# Tuning an antibody against a Pseudonocardia AMP-binding enzyme

The starting design is an antibody Fv, modelled against one face of an AMP-binding enzyme from Pseudonocardia. The target may be just one domain of that enzyme. Every statement about binding here is inferred from predicted structures, and nothing has been measured.

Target sequence: MRDAAVVAVPDPRLGERACAFLVLDGPPLTLADVQGHFAALQVAKFKWPERVEHLAEIPRTLVGKVDKKRLQTAALRSPV

Starting design: VH: QVQLVESGGGLIQPGGSLRLSCAASGFTLSNHAMSWVRQAPGKGLEWVSVIFISGRTHYADSVKGRFTISRDNSKNTLYLQMNSLRAEDTAVYYCARGDGVPDYPAYWGQGTLVTVSS VL: QSALTQPPSASGSPGQSVTISCTGTSSDIGRHNFVSWYQQHPGKAPKLMIYEADLRPSGVPDRFSGSKSGNTASLTVSGLQAEDEADYYCSSYSLSTPGDVFGGGTKLTVL

Computed backbone of the complex, before any changes:
């Protein structure tokens, strides 16, 4: 895994949903795969992503922070 | 250099099937969202389908259930399986590579003509 | 899902400027800056001229510029040249449905 970000994205049913955006050199991971990694790291379950998306790169602002607006738009462009 | 070459178009009767191919070179196809966009003769551009890096697919309502987008990463090739073809599917079909986040069609092939006629 | 509205034609003389409009809704052009413009010569594939409302890919002359205000995006072609005669399409996407949306196209004639 070369890069990742977890961002709250809009969801028609829930209002918002945590989405993991992944940049991988290998094949795509499923939501179950990602949640398995969070469980193995003993991350509290309410912090687990509820959606997974794959990108070639994580967009960042000029100051180097994750560009959440772009990620939210990308999630809406590719609905589950 | 980025290249996309579509093939598989031709003349087919209504109800028939065709499979279009888009051979990609100069980049790894599975690292990009890939789209099909069509243009009926003398008309504008119409989005048909996309396959995202994850493999998730979406379709225009006009083709949903009849067309299937797919890719073969070992051949670096995108496909469009077109079934139950109708006269209104007559168009030049382009494949396009998506760039950016969110993606937009950035590089286009030269297209392949599909003619659906009795 | 939203249709993007373009004038069917536009014209100008060599050296002049022409602006082509692309009007959408608050769900697409009014919501975000992800608007693209494509140039298409007869019998050719579309070519990306502008992305993200106002950015030019490498190799596109700076006489092509884009802007956006409210629900309307604009492509301005300054210093018109004969080779600018082509069809121009805007494109975006709605946040409510998957897929790209294209305008109906504008035939630009250089007089």
């Amino acid at each position: 895994m070369r890069d990742a970000a977890v961002v709250a994205v809009p969801d028609p049913r829930l209002g918002e949903r945590a989405c993991a955006f992944l940049v991988l050199d290998g094949p795509p991971l499923t939501l179950a795969d990602v949640q398995g990694h969070f469980a193995a790291l003993q991350v509290a379950k309410f912090k687990w992503p509820e959606r997974v998306e794959h990108l070639a790169e994580i967009p960042r602002t000029l100051v180097g922070k994750v560009d959440k607006k772009r990620l939210q738009t990308a999630a809406l462009r590719s609905p589950v | 250099q980025v290249q996309l070459v579509e093939s598989g178009g031709g003349l087919i009767q209504p109800g028939g099937s065709l499979r279009l191919s888009c051979a990609a070179s100069g980049f790894t196809l599975s690292n990009h969202a890939m789209s099909w966009v069509r243009q009926a003769p003398g008309k504008g551009l119409e989005w048909v389908s996309v396959i995202f890096i994850s493999g998730r697919t979406h379709y225009a309502d006009s083709v949903k259930g009849r067309f299937t987008i797919s890719r073969d990463n070992s051949k670096n090739t995108l496909y469009l399986q077109m079934n139950s073809l109708r006269a209104e599917d007559t168009a030049v079909y382009y494949c396009a590579r998506g760039d950016g986040v969110p993606d937009y069609p950035a590089y286009w092939g030269q297209g392949t003509l599909v003619t659906v006629s009795s | 899902q939203s249709a993007l509205t373009q004038p069917p034609s536009a014209s100008g003389s060599p050296g002049q400027s022409v602006t082509i409009s692309c009007t959408g809704t608050s769900s697409d052009i009014g919501r975000h800056n992800f608007v693209s413009w494509y140039q298409q010569h007869p019998g050719k594939a579309p070519k990306l001229m502008i992305y993200e409302a106002d950015l030019r890919p490498s190799g596109v002359p700076d006489r092509f510029s884009g802007s956006k205000s409210g629900n309307t995006a604009s492509l301005t072609v300054s210093g018109l040249q004969a080779e600018d005669e082509a069809d121009y399409y805007c494109s975006s996407y709605s946040l409510s449905t998957p897929g790209d949306v294209f305008g109906g196209g504008t035939k630009l004639t250089v007089l």

Binder residues are marked HC for the heavy chain or LC for the light chain, and numbering is sequential along each chain.

CDR-H2 covers a target strand and the C-terminal tail. HC I53 lies against target H54, L55 and A56, while HC F52, R56 and H58 meet the tail, from target S78 to V80. CDR-H3 and the light chain gather around a helix, where target R70 forms a salt bridge with LC E52, and target R77 pairs with both HC D103 and LC D100.

Each variant is built on the best design so far, called the reference, and compared with it.

## What does HC D to E at position 103 do?

With glutamate here, predicted affinity falls. HC D103 packs against target R77 and forms a salt bridge with it, whereas HC E103 keeps only the hydrogen bond from its own backbone. The charge is the same, so the longer side chain probably fits this spot less well.

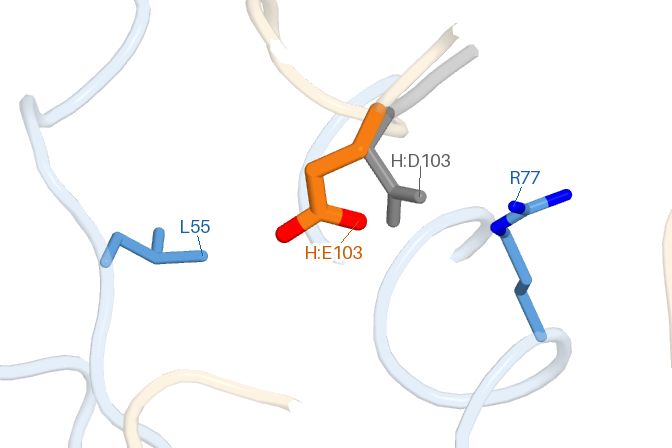
HC D to E at position 103 near target L55 and R77, with the old side chain gray, the new one orange and target residues blue. Throughout, dashed lines are the polar contacts of just the one model drawn; the text counts only contacts that most of the models share.

## How does HC I to R at position 53 fare?

The modelled interaction gets weaker. Arginine touches the same target residues as isoleucine, H54, L55 and A56, so the contacts alone do not explain it. A compact hydrophobic side chain may suit this patch better than a flexible, charged one.

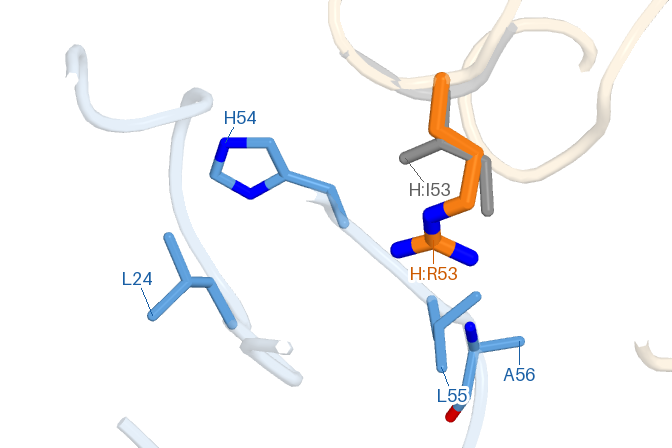
HC I to R at position 53, with target H54, L55 and A56.

## What about HC F to L at position 52, HC D to R at 103 and LC Y to T at 93?

Predicted affinity falls sharply, and the binder has no reliable placement. In the reference, HC F52 rests on target S78, HC D103 pairs with target R77, and LC Y93 covers target T73 and R77. Removing both rings and putting a positive charge near an arginine could each hurt, but their effects cannot be separated.

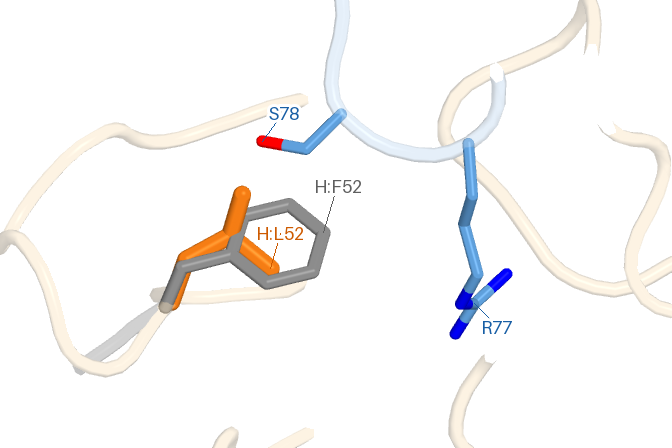
HC F to L at position 52, overlaid on the reference pose beside target R77 and S78.

## What follows from HC R to K at position 56?

Lysine weakens the modelled interaction. It keeps arginine's salt bridge to target E53 and sits similarly close to the positive target R51, but loses the hydrogen bonds to target S78 and the packing on V80. HC H58 also loses its hydrogen bond to target P79, though HC F52 gains contact with target R77. Arginine's broad guanidinium group seems able to hold strand and tail together in a way lysine cannot.

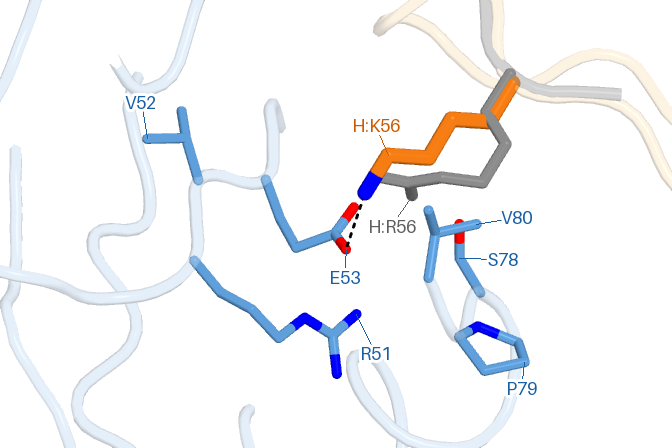
HC R to K at position 56, with target R51, E53, S78 and V80.

## What happens with LC D to E at position 100?

This mutation brings a large fall in predicted affinity. LC D100 forms a salt bridge with target R77, but the glutamate variant yields no trustworthy pose. Side-chain length appears to matter as well as charge, although the structural cause is unclear.

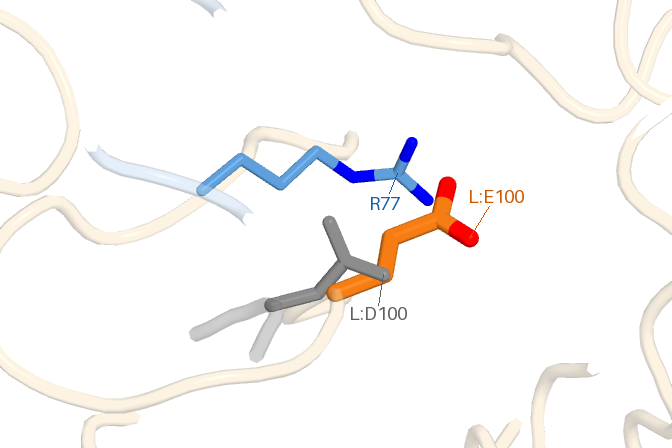
LC D to E at position 100, beside target R77.

## How does the target respond to HC V to E at position 101?

The modelled interaction gets much weaker, with no dependable binding position. HC V101 nestles against target L55 and P59 while its backbone hydrogen-bonds to target R70. Glutamate probably fits poorly because it brings extra length and a charge into a snug, hydrophobic spot.

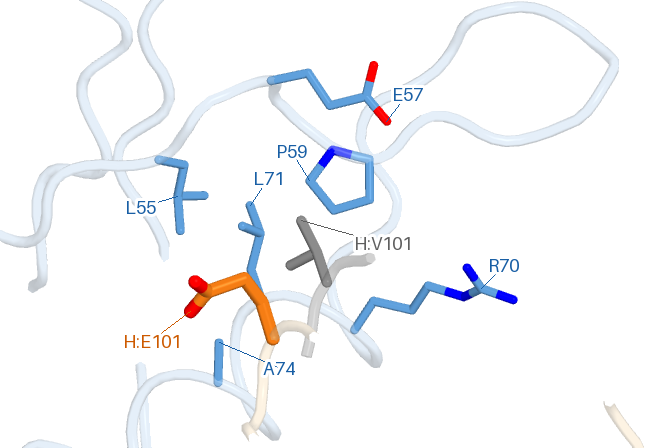
HC V to E at position 101, among target L55, P59 and R70.

## What comes of HC S to G at position 54?

Predicted affinity rises, and this variant becomes the reference. Serine packs against target H54, while glycine only grazes target H54 and P28, so added contact at this position is not the explanation. Glycine may relieve crowding or let the CDR-H2 turn adopt a more comfortable shape.

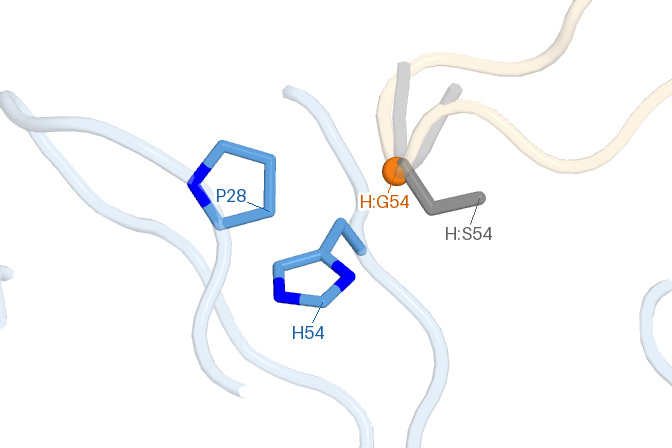
HC S to G at position 54, near target P28 and H54.

## What do HC G to N at position 54, LC Y to A at 93 and LC L to M at 95 do?

Together they make the modelled interaction much weaker. HC N54 packs on target P28 and H54 and adds a hydrogen bond to target E53. LC A93 still meets target R77, and LC M95 still meets target L76. Elsewhere, HC V101 and P102 gain packing on target R70, but HC R56 loses target V80 and HC D103 stops packing on target R77. New contacts evidently do not guarantee a better prediction, and no single mutation can be blamed.

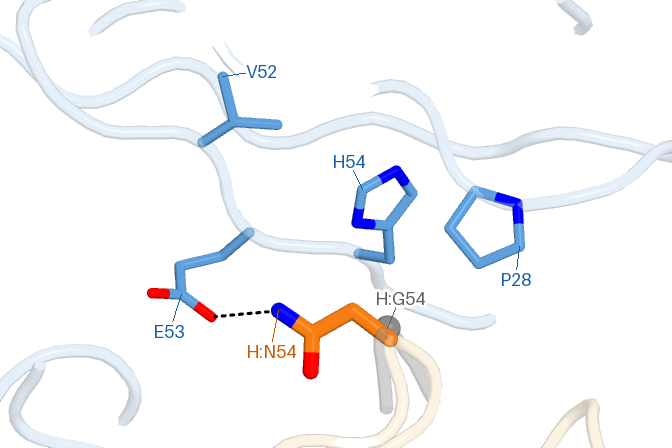
HC G to N at position 54, with target P28, E53 and H54.

## Where do HC I to D at position 53, HC G to S at 54 and LC Y to L at 93 lead?

They lead to a steep drop in predicted affinity and an uncertain pose. Aspartate puts a charge where isoleucine covers target H54, L55 and A56, and leucine removes the ring beside target R77. Serine also reverses the favorable glycine mutation, so all three are plausible contributors.

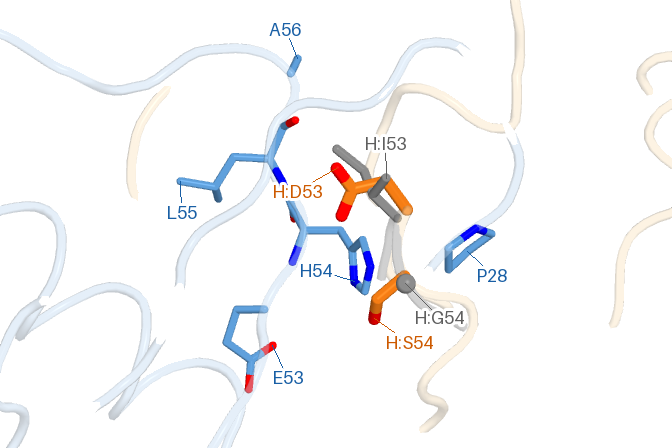
HC I to D at position 53 and G to S at 54, overlaid on the reference pose near target H54, L55 and A56.

## What is the effect of HC V to W at position 101?

Tryptophan greatly weakens the modelled interaction, leaving no convincing placement. It is hydrophobic like valine, but probably too bulky for the space beside target L55 and P59. Taken with the glutamate result, this suggests the site wants something both small and nonpolar.

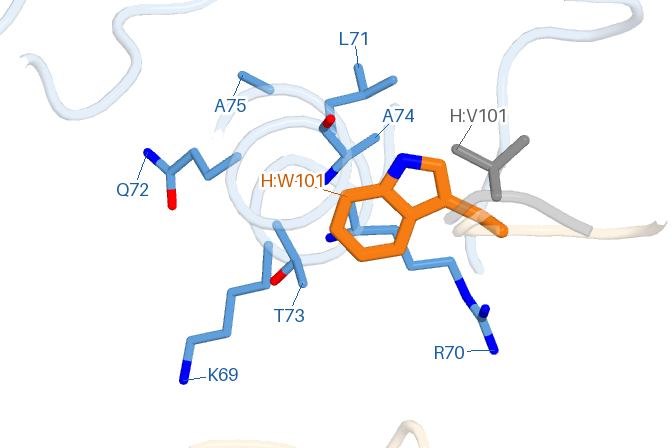
HC V to W at position 101, overlaid on the reference pose beside target R70, L71 and A74.

## How does HC H to Y at position 58 compare?

Predicted affinity goes down. Tyrosine keeps histidine's packing on target P79 and its hydrogen bond to that residue's backbone, and it adds contact with target S78. However, HC R56 loses its packing on target V80, so the larger ring may disturb how the tail lies.

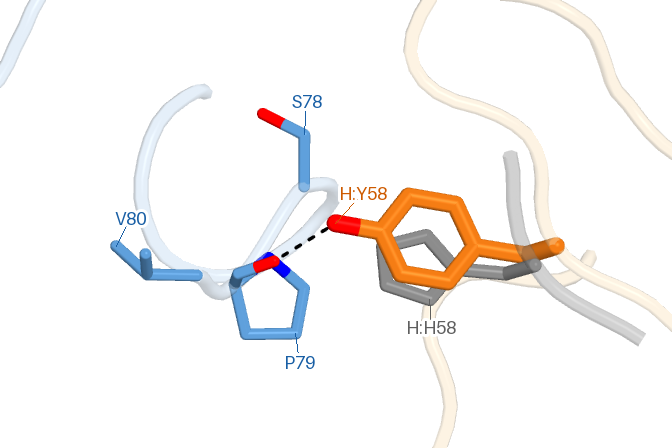
HC H to Y at position 58, with target S78, P79 and V80.

## What results from HC F to Y at position 52, I to F at 53 and D to N at 103?

The modelled interaction becomes far weaker, and the binder's position is unresolved. The mutations add a hydroxyl near target S78, enlarge the side chain over target H54 to A56, and neutralize a partner of target R77. Crowding in CDR-H2 is possible, but this variant cannot establish it.

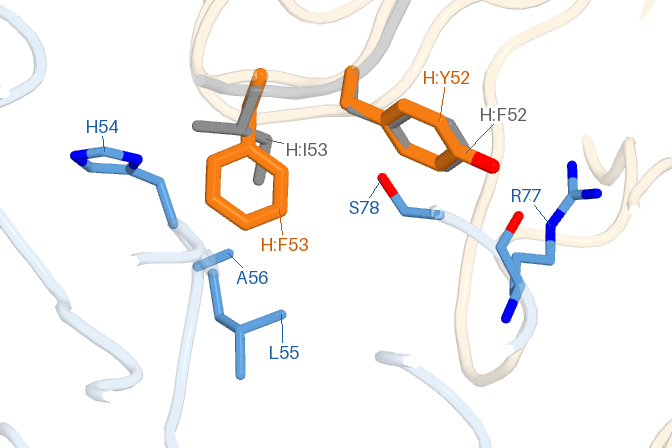
HC I to F at position 53 and F to Y at 52, overlaid on the reference pose near target H54, L55 and S78.

## What about HC D to S at position 103, LC F to L at 34 and LC Y to F at 93?

The modelled interaction gets stronger, and all three mutations pass into the new reference. HC S103 gives up the salt bridge and packing with target R77, and hydrogen-bonds to it through its own backbone. LC L34 only brushes target R77, where phenylalanine packed on target R70 and T73. Meanwhile, LC F93 spreads across target T73, L76 and R77, where the previous reference's tyrosine met just R77, and HC P102 gains contact with target R70.

Better packing along the helix is a reasonable interpretation, though the credit belongs to the set. The salt bridge from HC position 103 is dispensable in this setting, so its loss may not fully explain the earlier glutamate result there.

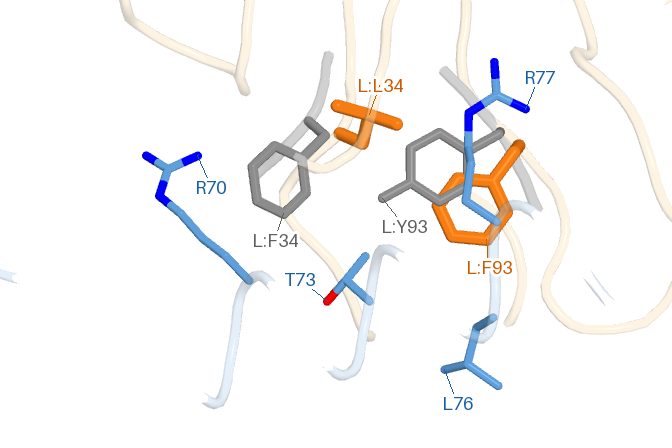
LC Y to F at position 93 and F to L at 34, with target R70, T73, L76 and R77.

## How do HC I to A at position 53, G to K at 54 and S to A at 103 fare?

Predicted affinity drops a long way, with no credible pose to inspect. HC A53 offers less surface to target H54, L55 and A56, while HC K54 adds a long, charged side chain near target P28. HC A103 could in principle keep the backbone bond to target R77, but its contribution is unknown.

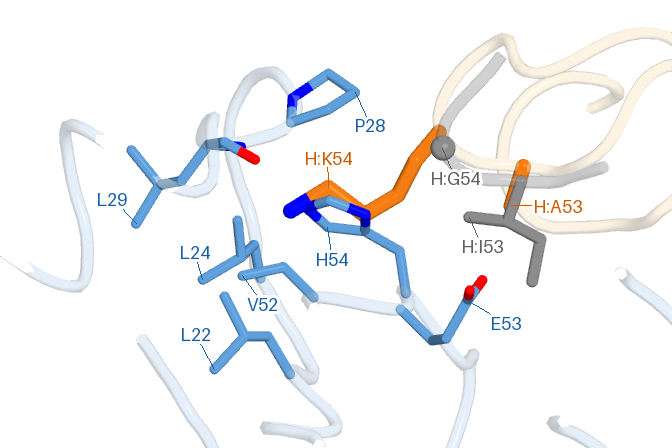
HC I to A at position 53 and G to K at 54, overlaid on the reference pose near target P28, E53 and H54.

## What happens with HC I to L at position 53, HC P to A at 102 and LC F to P at 93?

This combination leaves the modelled interaction much weaker. HC L53 keeps isoleucine's partners, but HC A102 trades packing on target R70, T73 and A74 for a backbone hydrogen bond to R77. LC P93 loses target T73, which LC L34 now touches. HC V101 also loses its hydrogen bond to target R70, and packing on the tail thins. Removing one proline and adding another may reshape both CDR3 loops.

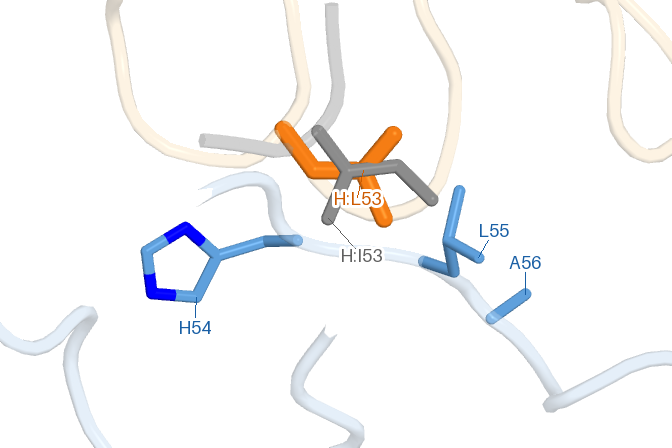
HC I to L at position 53, against target H54, L55 and A56.

## What follows from HC G to D at position 54, LC G to M at 99 and LC D to E at 100?

There is a large fall in predicted affinity. HC D54 packs on target P28 and H54, while LC M99 makes no lasting target contact where glycine grazed target R77. LC E100 keeps the salt bridge to target R77, so glutamate can reach it in this setting.

The main losses lie along the tail: HC F52 leaves target S78, HC R56 leaves target V80, and HC H58 loses its hydrogen bond to target P79. Replacing the glycines may distort the loops, though the glutamate was also unfavorable alone.

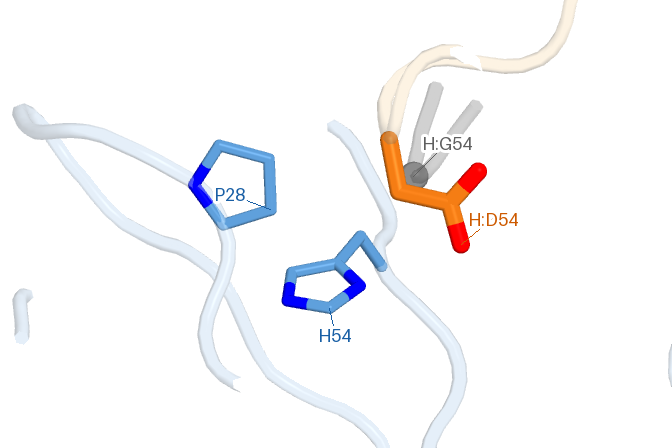
HC G to D at position 54, beside target P28 and H54.

## What do HC I to G at position 53, HC G to S at 54 and LC D to N at 100 do?

The modelled interaction weakens greatly, and no pose can be trusted. The variant removes the side chain covering target H54 to A56, restores serine in the turn, and neutralizes the remaining salt-bridge partner of target R77. Both the strand and the helix probably lose support.

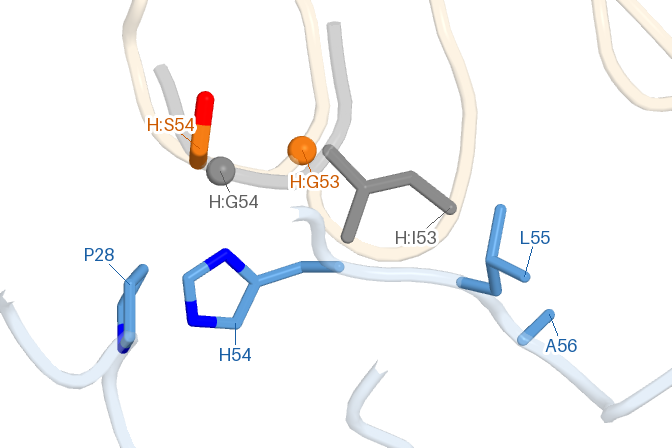
HC I to G at position 53 and G to S at 54, overlaid on the reference pose near target P28, H54 and L55.

## What comes of HC F to L at position 52, I to G at 53 and G to S at 54?

Predicted affinity falls steeply. HC L52 only skims target E53 and S78, where phenylalanine packed on R77 and S78, and HC G53 retains just a faint contact with target H54. HC S54 gains a hydrogen bond to target E53, and HC S30 and N31 find new contacts around target L24, P28 and L55. However, HC H58 releases target P79 and HC P102 leaves target R70. The binder appears to shift when CDR-H2 loses its hydrophobic bulk.

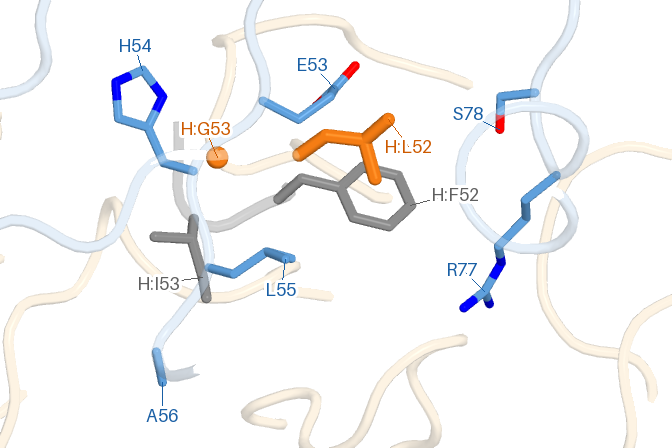
HC I to G at position 53 and F to L at 52, with target E53, H54, R77 and S78.

## The design that comes out on top

The best design carries HC S to G at position 54, HC D to S at 103, LC F to L at 34 and LC Y to F at 93. Its predicted affinity is far higher than the starting design's, and its interface is modelled with confidence.

Final design: VH: QVQLVESGGGLIQPGGSLRLSCAASGFTLSNHAMSWVRQAPGKGLEWVSVIFIGGRTHYADSVKGRFTISRDNSKNTLYLQMNSLRAEDTAVYYCARGDGVPSYPAYWGQGTLVTVSS VL: QSALTQPPSASGSPGQSVTISCTGTSSDIGRHNLVSWYQQHPGKAPKLMIYEADLRPSGVPDRFSGSKSGNTASLTVSGLQAEDEADYYCSSFSLSTPGDVFGGGTKLTVL

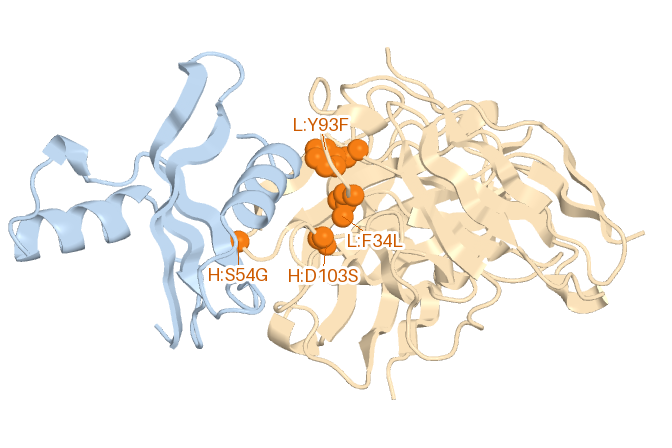
The final complex, with the target pale blue, the binder pale orange and the side chains that differ from the start as orange spheres.

## What this target wants from a binder

Along the target's strand, the predictions favor a hydrophobic HC I53 over H54, L55 and A56, followed by glycine at HC position 54. For the tail, they favor HC R56, which links target E53 to S78 and V80, and HC H58 against target P79. HC F52 packs alongside, though it was never changed alone.

Near the helix, the predictions favor a small, nonpolar HC V101 against target L55 and P59, and the short acid LC D100 at target R77. The best design also keeps HC P102 on the helix and LC E52 paired with target R70. LC F93, LC L34 and HC S103 are supported as a group, with the phenylalanine covering target T73, L76 and R77.

The changes to avoid, according to these predictions, are bulk or negative charge at HC position 101, arginine at HC 53, lysine at HC 56, tyrosine at HC 58, and lengthening either aspartate beside target R77 to glutamate. Overall, the models favor side chains that fit closely and preserve the hold on strand, helix and tail together.